# Fitting a nanobody to a fungal SCP domain

How does a binder grip a surface that mixes greasy side chains, charges and exposed backbone? Each group that gives up its water needs a suitable partner in return. That is the problem posed by our site on an SCP domain-containing protein from Cochliobolus heterostrophus.

Our target: MEMKTLTHKRQLELNAMDTVTASKGVMIHKLNPGTFGQVLAPGDTTNFEHVFVGGWLCEKPETPGLDGVCQRESDGWDYRGQTGHAEILMSKDFSEIGCAHSTGIWCCDLA

Our starting nanobody: QVQLVESGGGSVQAGGSLRLSCVASGDIFSIDAVGWFRQAPGKEREGVAALIVLSGITYYADSVKGRFTVSLDNAKNTVYLQMNSLKPEDTALYYCAAQLRGALAPFSPRLYRYWGQGTQVTVSA

Structure prediction before any mutation:
């Protein structure tokens, strides 16, 4: 399995928190200084793995390392032919990540 | 489903100004962001400026901050790139591009779904 390593960064977590609190339950992008990519999805605090894997990575279920997990994790997601979340999370352009949740929205900022 | 047409390119002397236009048509309600990119011969395409349609927030590459301004005219479905204090290194083919909702990386060209044909900007010393 190929492991893409994204290093946690506190500033990106703070940027993500600002985005989800400023949007007040609406999925609106806001890239604060230091953030160069951003992914958003609905979800609650108990289902982050389902959001991250199912909602974002499983847009491209053929990606090495998913090992068929998308058969279950894609349940409840409608991608509408989009692959941008998976592409950002897997992009060589990003090495750092920070995530936050507020008001039914998960956000991860990348740099 | 979205068409983008750039205009406003041309030749200017260093220190001059140009305003590029990008007119969008078709299913424009799906667009989250419009970006300007440029490509000089033998170089990779690079992001110049971007605008988030809903919020009006703008982003600039460091090499153009303070000289370039991106703006939106919603009534005309047109995004502008005002380029001031032009330098010979700004010479390039300039593209506008549109990114769809959900995921945003303003300066990552792979994430832009729709592209214009490009307009040439040439800056003489």

The structures and binding effects here, however plausible, are computed and not measured. Numbering runs sequentially along each chain, with no antibody scheme. Every substitution is in the binder, and each step builds on the best design so far, which we call the reference.

## Step 1: I57R and A103I

Ile57, in CDR2, has no steady partner, while Ala103, in CDR3, rests against the target's Gly84 and His85. For predicted binding, the pair is beneficial and enters the reference.

Arg57 lies along target Lys30 despite their like charges, Ile103 reaches target Ile88, and binder Ser108 gains a hydrogen bond to target Asp93. Extra packing may help, but we cannot divide the credit.

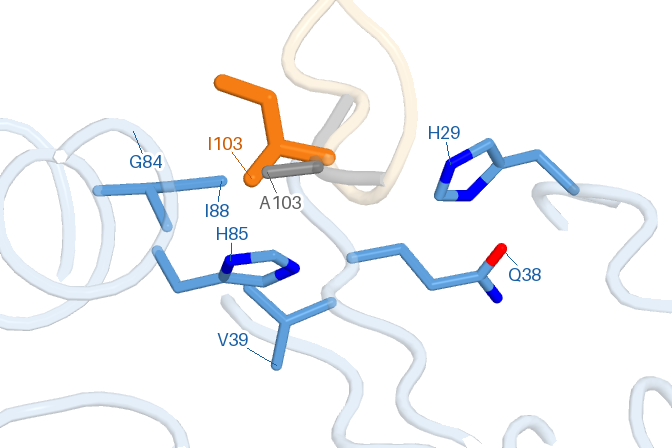
A103I near target Gly84, His85 and Ile88, with the old side chain gray, the new one orange and target residues blue. These views use one predicted model apiece and draw its polar contacts as dashes; only those that persist from model to model count as bonds in the text.

## Step 2: A105G

Ala105, in CDR3, sits against target Phe94. Placed in the reference, glycine shifts predicted binding very unfavorably.

No reliable pose emerges. Losing the methyl group probably removes a hydrophobic contact and loosens the loop.

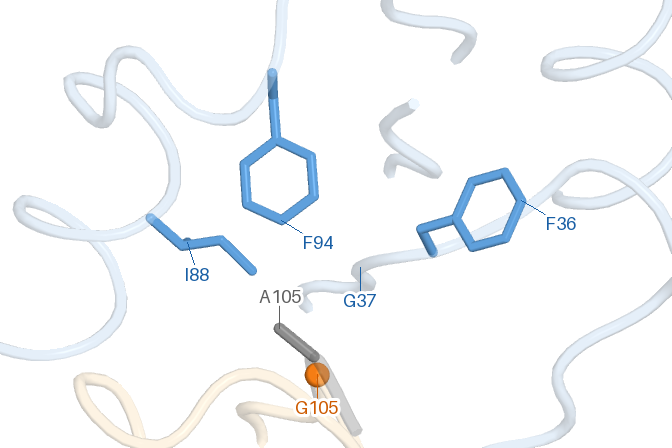
A105G beside target Phe36, Ile88 and Phe94.

## Step 3: I52V, L54T and P106D

In CDR2, Ile52 grazes target His29, and Leu54 grazes target Met27 and Ile28. In CDR3, Pro106 leans on target Leu31. In this model, the trio appears to leave the binder far worse at binding.

The complex has no dependable arrangement. Replacing a rigid, nonpolar ring with a charge is suspect, though nothing isolates it.

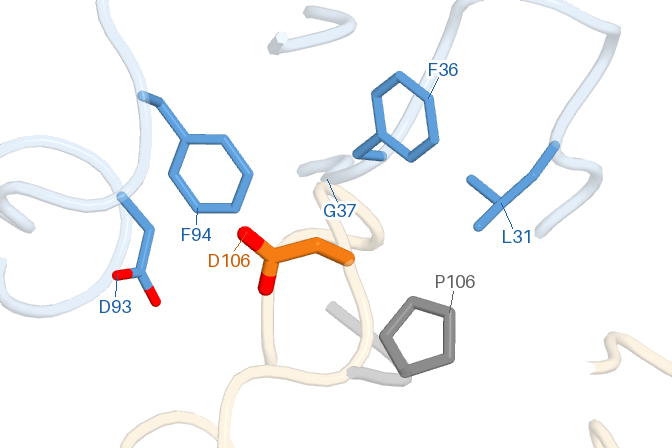
P106D, overlaid on the earlier pose, near target Leu31, Asp93 and Phe94.

## Step 4: L54D, G102L and L104A

Leu54 brushes target Met27 and Ile28. In CDR3, the Gly102 backbone hydrogen-bonds to target Leu40 and His85. Leu104 covers target His29 and Leu31 and pairs backbones with target Gln38. For predicted binding, this set is highly detrimental.

The binder cannot be placed with confidence. Crowding at 102, lost packing at 104 or the new charge could each contribute.

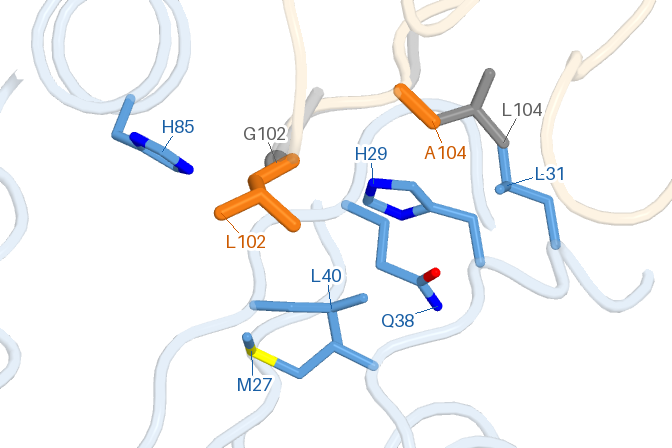
L104A and G102L among target His29, Leu31, Gln38, Leu40 and His85.

## Step 5: S55D and G102H

Ser55, in CDR2, just reaches target Ile28, while Gly102 makes its backbone bonds to target Leu40 and His85. These substitutions shift predicted binding sharply for the worse.

Again the pose is uncertain. Both this step and the previous one add a side chain at 102, but both also add a CDR2 aspartate.

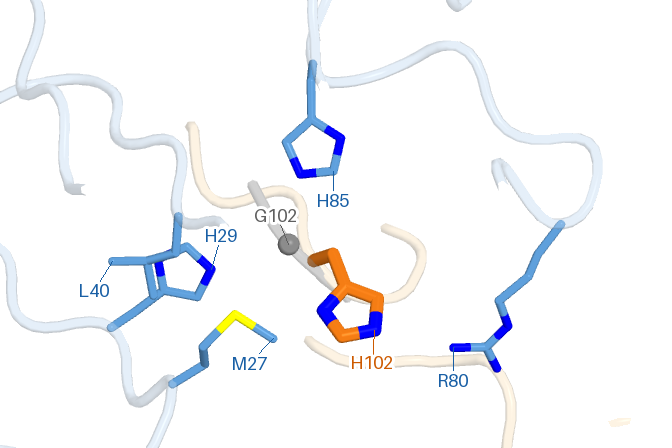
G102H near target Met27, His29, Leu40 and His85.

## Step 6: I52V

Now we take position 52 alone, where isoleucine skims target His29. In this model, valine appears to leave the binder better at binding, and we keep it.

Val52 has no steady partner here, so contacts do not explain the gain. It does point suspicion in step 3 toward the other substitutions.

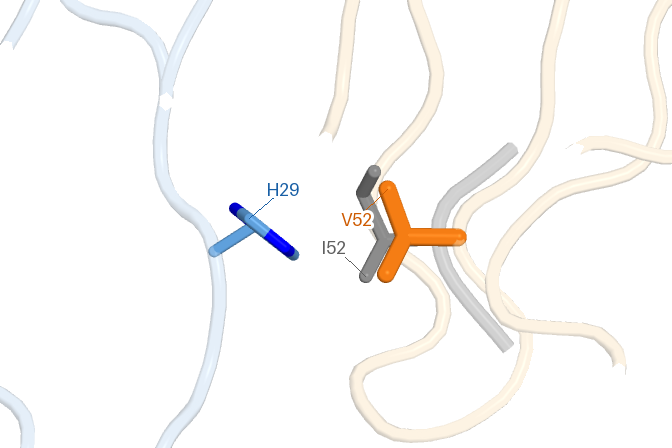
I52V beside target His29.

## Step 7: I103L

Ile103 nestles against target Gly84, His85 and Ile88. For predicted binding, leucine is detrimental.

Its backbone bonds to target His29, which loses its bond to binder Asp32. Although binder Ala105 picks up target Ile88, Leu103 packs only against Gly84. Branching close to the backbone seems to fit this helical surface better.

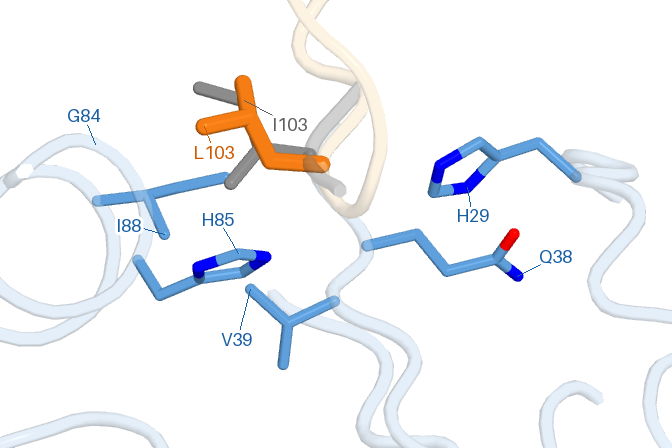
I103L near target His29, Gly84, His85 and Ile88.

## Step 8: A105W

We return to Ala105, beside target Phe94. Placed in the reference, tryptophan shifts predicted binding unfavorably.

The ring spreads over target Ile88, Ser91, Asp93 and Phe94, and binder Leu100 meets target Gln82. But Ile103 loses target Ile88, and Ser108 loses its bond to target Asp93. The bulk apparently displaces useful neighbors.

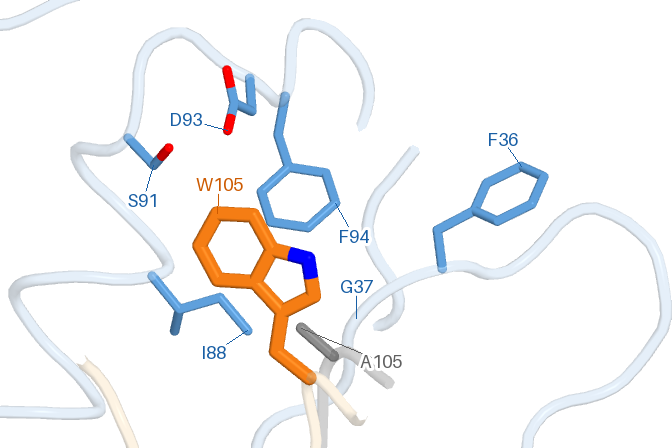
A105W among target Ile88, Ser91, Asp93 and Phe94.

## Step 9: L100I and Y112W

Neither Leu100 nor Tyr112, both in CDR3, holds a steady target contact. In this model, the pair appears to improve binding, and it joins the reference.

Ile100 now packs against target Gln82, while Trp112 has no lasting partner and Ala105 slips from target Phe94. The new contact may help, though an indirect effect of tryptophan is also possible.

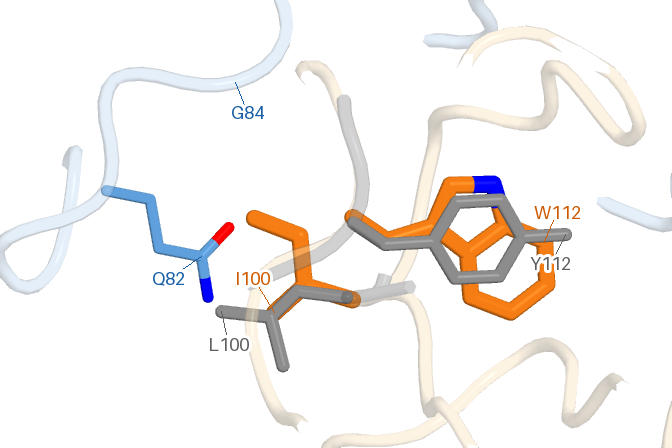
L100I and Y112W, with target Gln82 and Gly84.

## Step 10: I103Y and A105P

Ile103 packs against target Gly84, His85 and Ile88, its backbone bonded to target His29. Ala105 lightly touches target Phe36, Gly37, Ile88 and Phe94. For predicted binding, the pair is severely detrimental.

No convincing pose forms. Tyrosine may be too large, or proline may distort the loop.

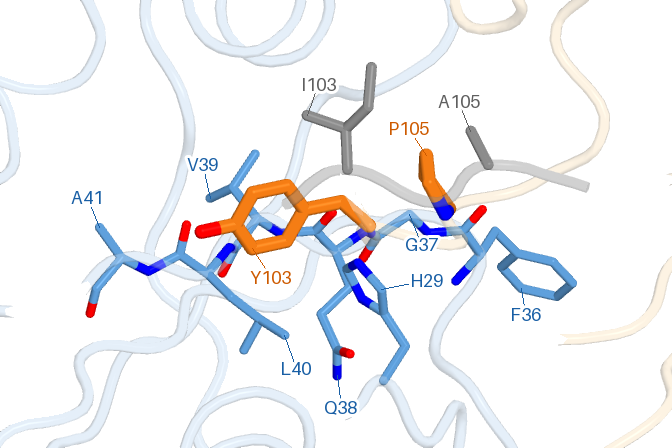
I103Y and A105P, overlaid on the earlier pose, near target His29, Phe36, Gly37 and Gln38.

## Step 11: L111I

Leu111, in CDR3, contacts target Glu87, Ile88, Ser91 and Phe94. Isoleucine shifts predicted binding favorably and is carried forward.

It keeps only Ile88, and binder Arg110 loses its salt bridge to target Asp93. Meanwhile, binder Arg101 meets target Met27, and the Gly102 backbone bonds to target His29. The loop may be seating better as a whole.

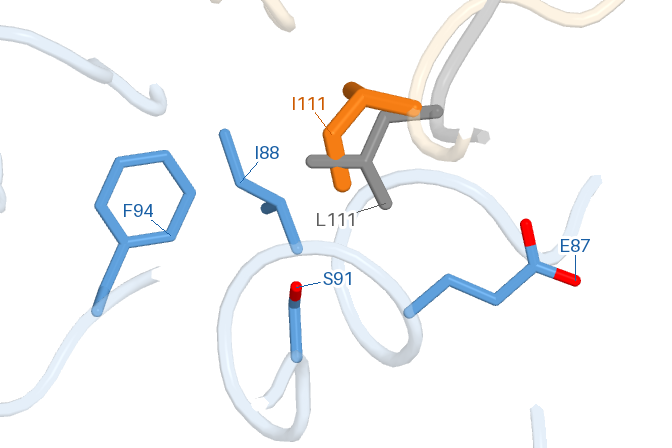
L111I near target Glu87, Ile88, Ser91 and Phe94.

## Step 12: Y59F

Tyr59, in CDR2, lies against target Leu31 and hydrogen-bonds to its backbone. In this model, phenylalanine appears to leave the binder far worse at binding.

The ring still packs, but the hydroxyl's bond is gone, as is binder Arg57's bond to the target His29 backbone. That hydroxyl probably anchors CDR2.

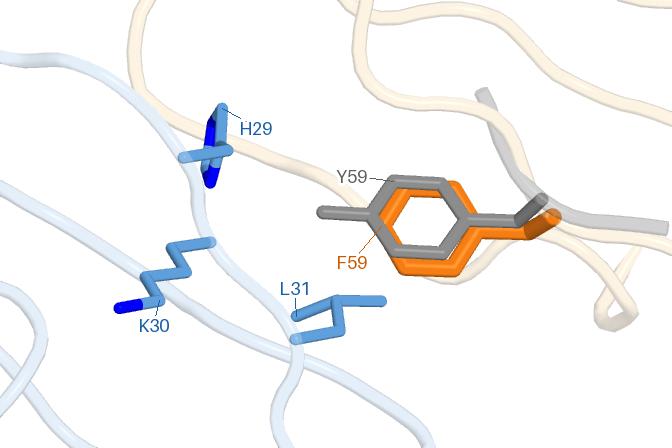
Y59F beside target His29, Lys30 and Leu31.

## Step 13: S108E

Ser108, in CDR3, hydrogen-bonds to target Asp93. For predicted binding, glutamate is strongly detrimental.

It presses against target Asp93 and Phe94, and Gly102 loses its bond to target His29. Trading a hydrogen bond for neighboring negative charges is the likely cost.

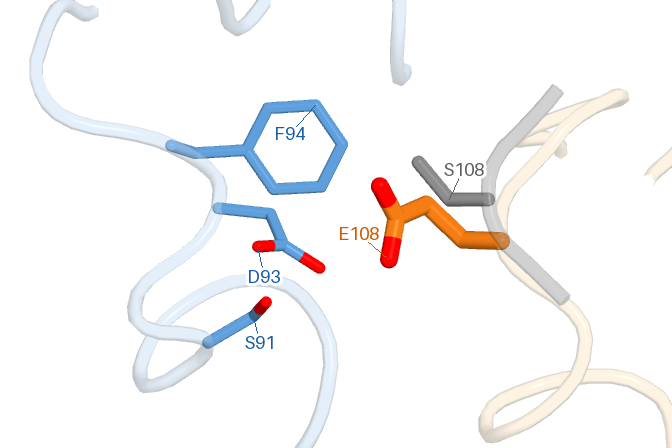
S108E near target Ser91, Asp93 and Phe94.

## Step 14: G102E

The Gly102 backbone now bonds to target His29, Leu40 and His85. Placed in the reference, glutamate shifts predicted binding far in the unfavorable direction.

Glu102 packs against target Met27 and Leu40 but keeps only the Leu40 bond. Binder Arg101 leaves Met27 for target Gln82 and His85, approaching the like charge of target Arg80. Together with steps 4 and 5, this suggests little room for a side chain.

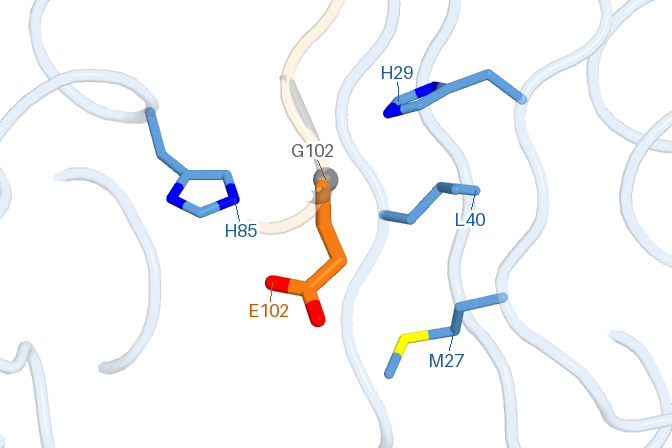
G102E among target Met27, His29, Leu40 and His85.

## Step 15: D32E, Y59F and I103F

Asp32, in CDR1, grazes target His29. Tyr59 holds target Leu31, and Ile103 bridges target His29 and the helix around His85. In this model, the trio appears to weaken binding greatly.

The pose is unresolved. Y59F is already costly alone, so we learn little about its companions.

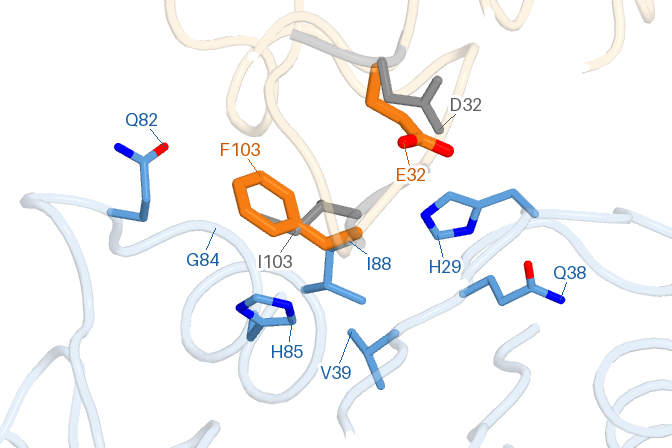
I103F and D32E near target His29, Gly84, His85 and Ile88.

## Step 16: R57D

Arg57 bonds to the target His29 backbone and lies along the positively charged target Lys30. For predicted binding, aspartate is detrimental.

Asp57 hardly reaches either residue, and Gly102 loses its His29 bond. Arginine's length and hydrogen bonding seem to outweigh the charge mismatch.

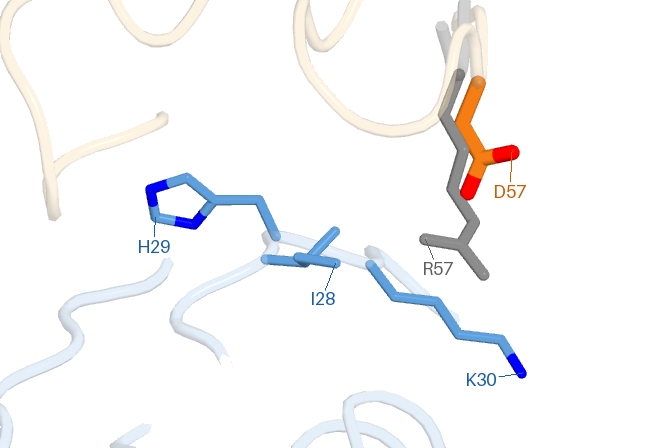
R57D beside target Ile28, His29 and Lys30.

## Step 17: F29S, I100Y and R110S

Binder Phe29, in CDR1, and Arg110, in CDR3, lack steady partners, while Ile100 touches target Gln82. Placed in the reference, the trio shifts predicted binding favorably, and we keep it.

Tyr100 maintains the Gln82 contact, binder Ser29 stays unpartnered, and Ser110 brushes target Glu87 and Ser91. Ile111 adds packing against Glu87. These modest changes single out no cause.

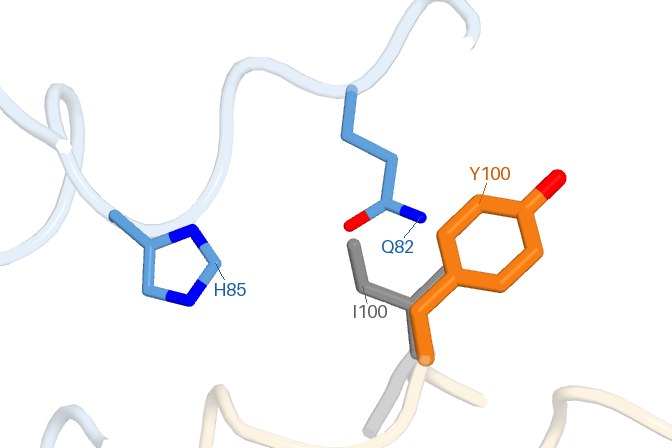
I100Y near target Gln82 and His85.

## What the target asks of a binder

Step 17 gives our best design, with a confidently modelled interface and far better predicted binding than the start.

Its sequence: QVQLVESGGGSVQAGGSLRLSCVASGDISSIDAVGWFRQAPGKEREGVAALVVLSGRTYYADSVKGRFTVSLDNAKNTVYLQMNSLKPEDTALYYCAAQYRGILAPFSPSIWRYWGQGTQVTVSA

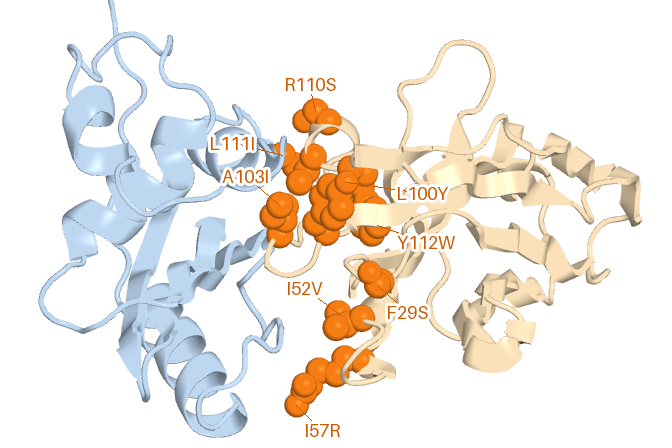
The final complex, with the target pale blue, the binder pale orange and side chains that differ from the start as orange spheres.

The predictions favor a CDR3 whose backbone meets target His29, Gln38, Leu40 and His85, with glycine at binder position 102 allowing a close approach. Around it, they favor shaped hydrophobic side chains: isoleucine at 103 and 111 against target Ile88, and a small alanine at 105. Leu104 and Pro106 cover target Leu31, and Tyr100 meets target Gln82, though none of these is tested alone.

The preferred polar partners are Tyr59 for the target Leu31 backbone, a long Arg57 for the target His29 backbone, and a small, neutral Ser108 for target Asp93. Valine is favored over isoleucine at 52.

The predictions argue against a side chain at 102, glycine or great bulk at 105, an acid at 57 or 108, and losing the hydroxyl at 59. In these models, added contact seems a poor trade when it disturbs the hydrogen bonds that seat the loops.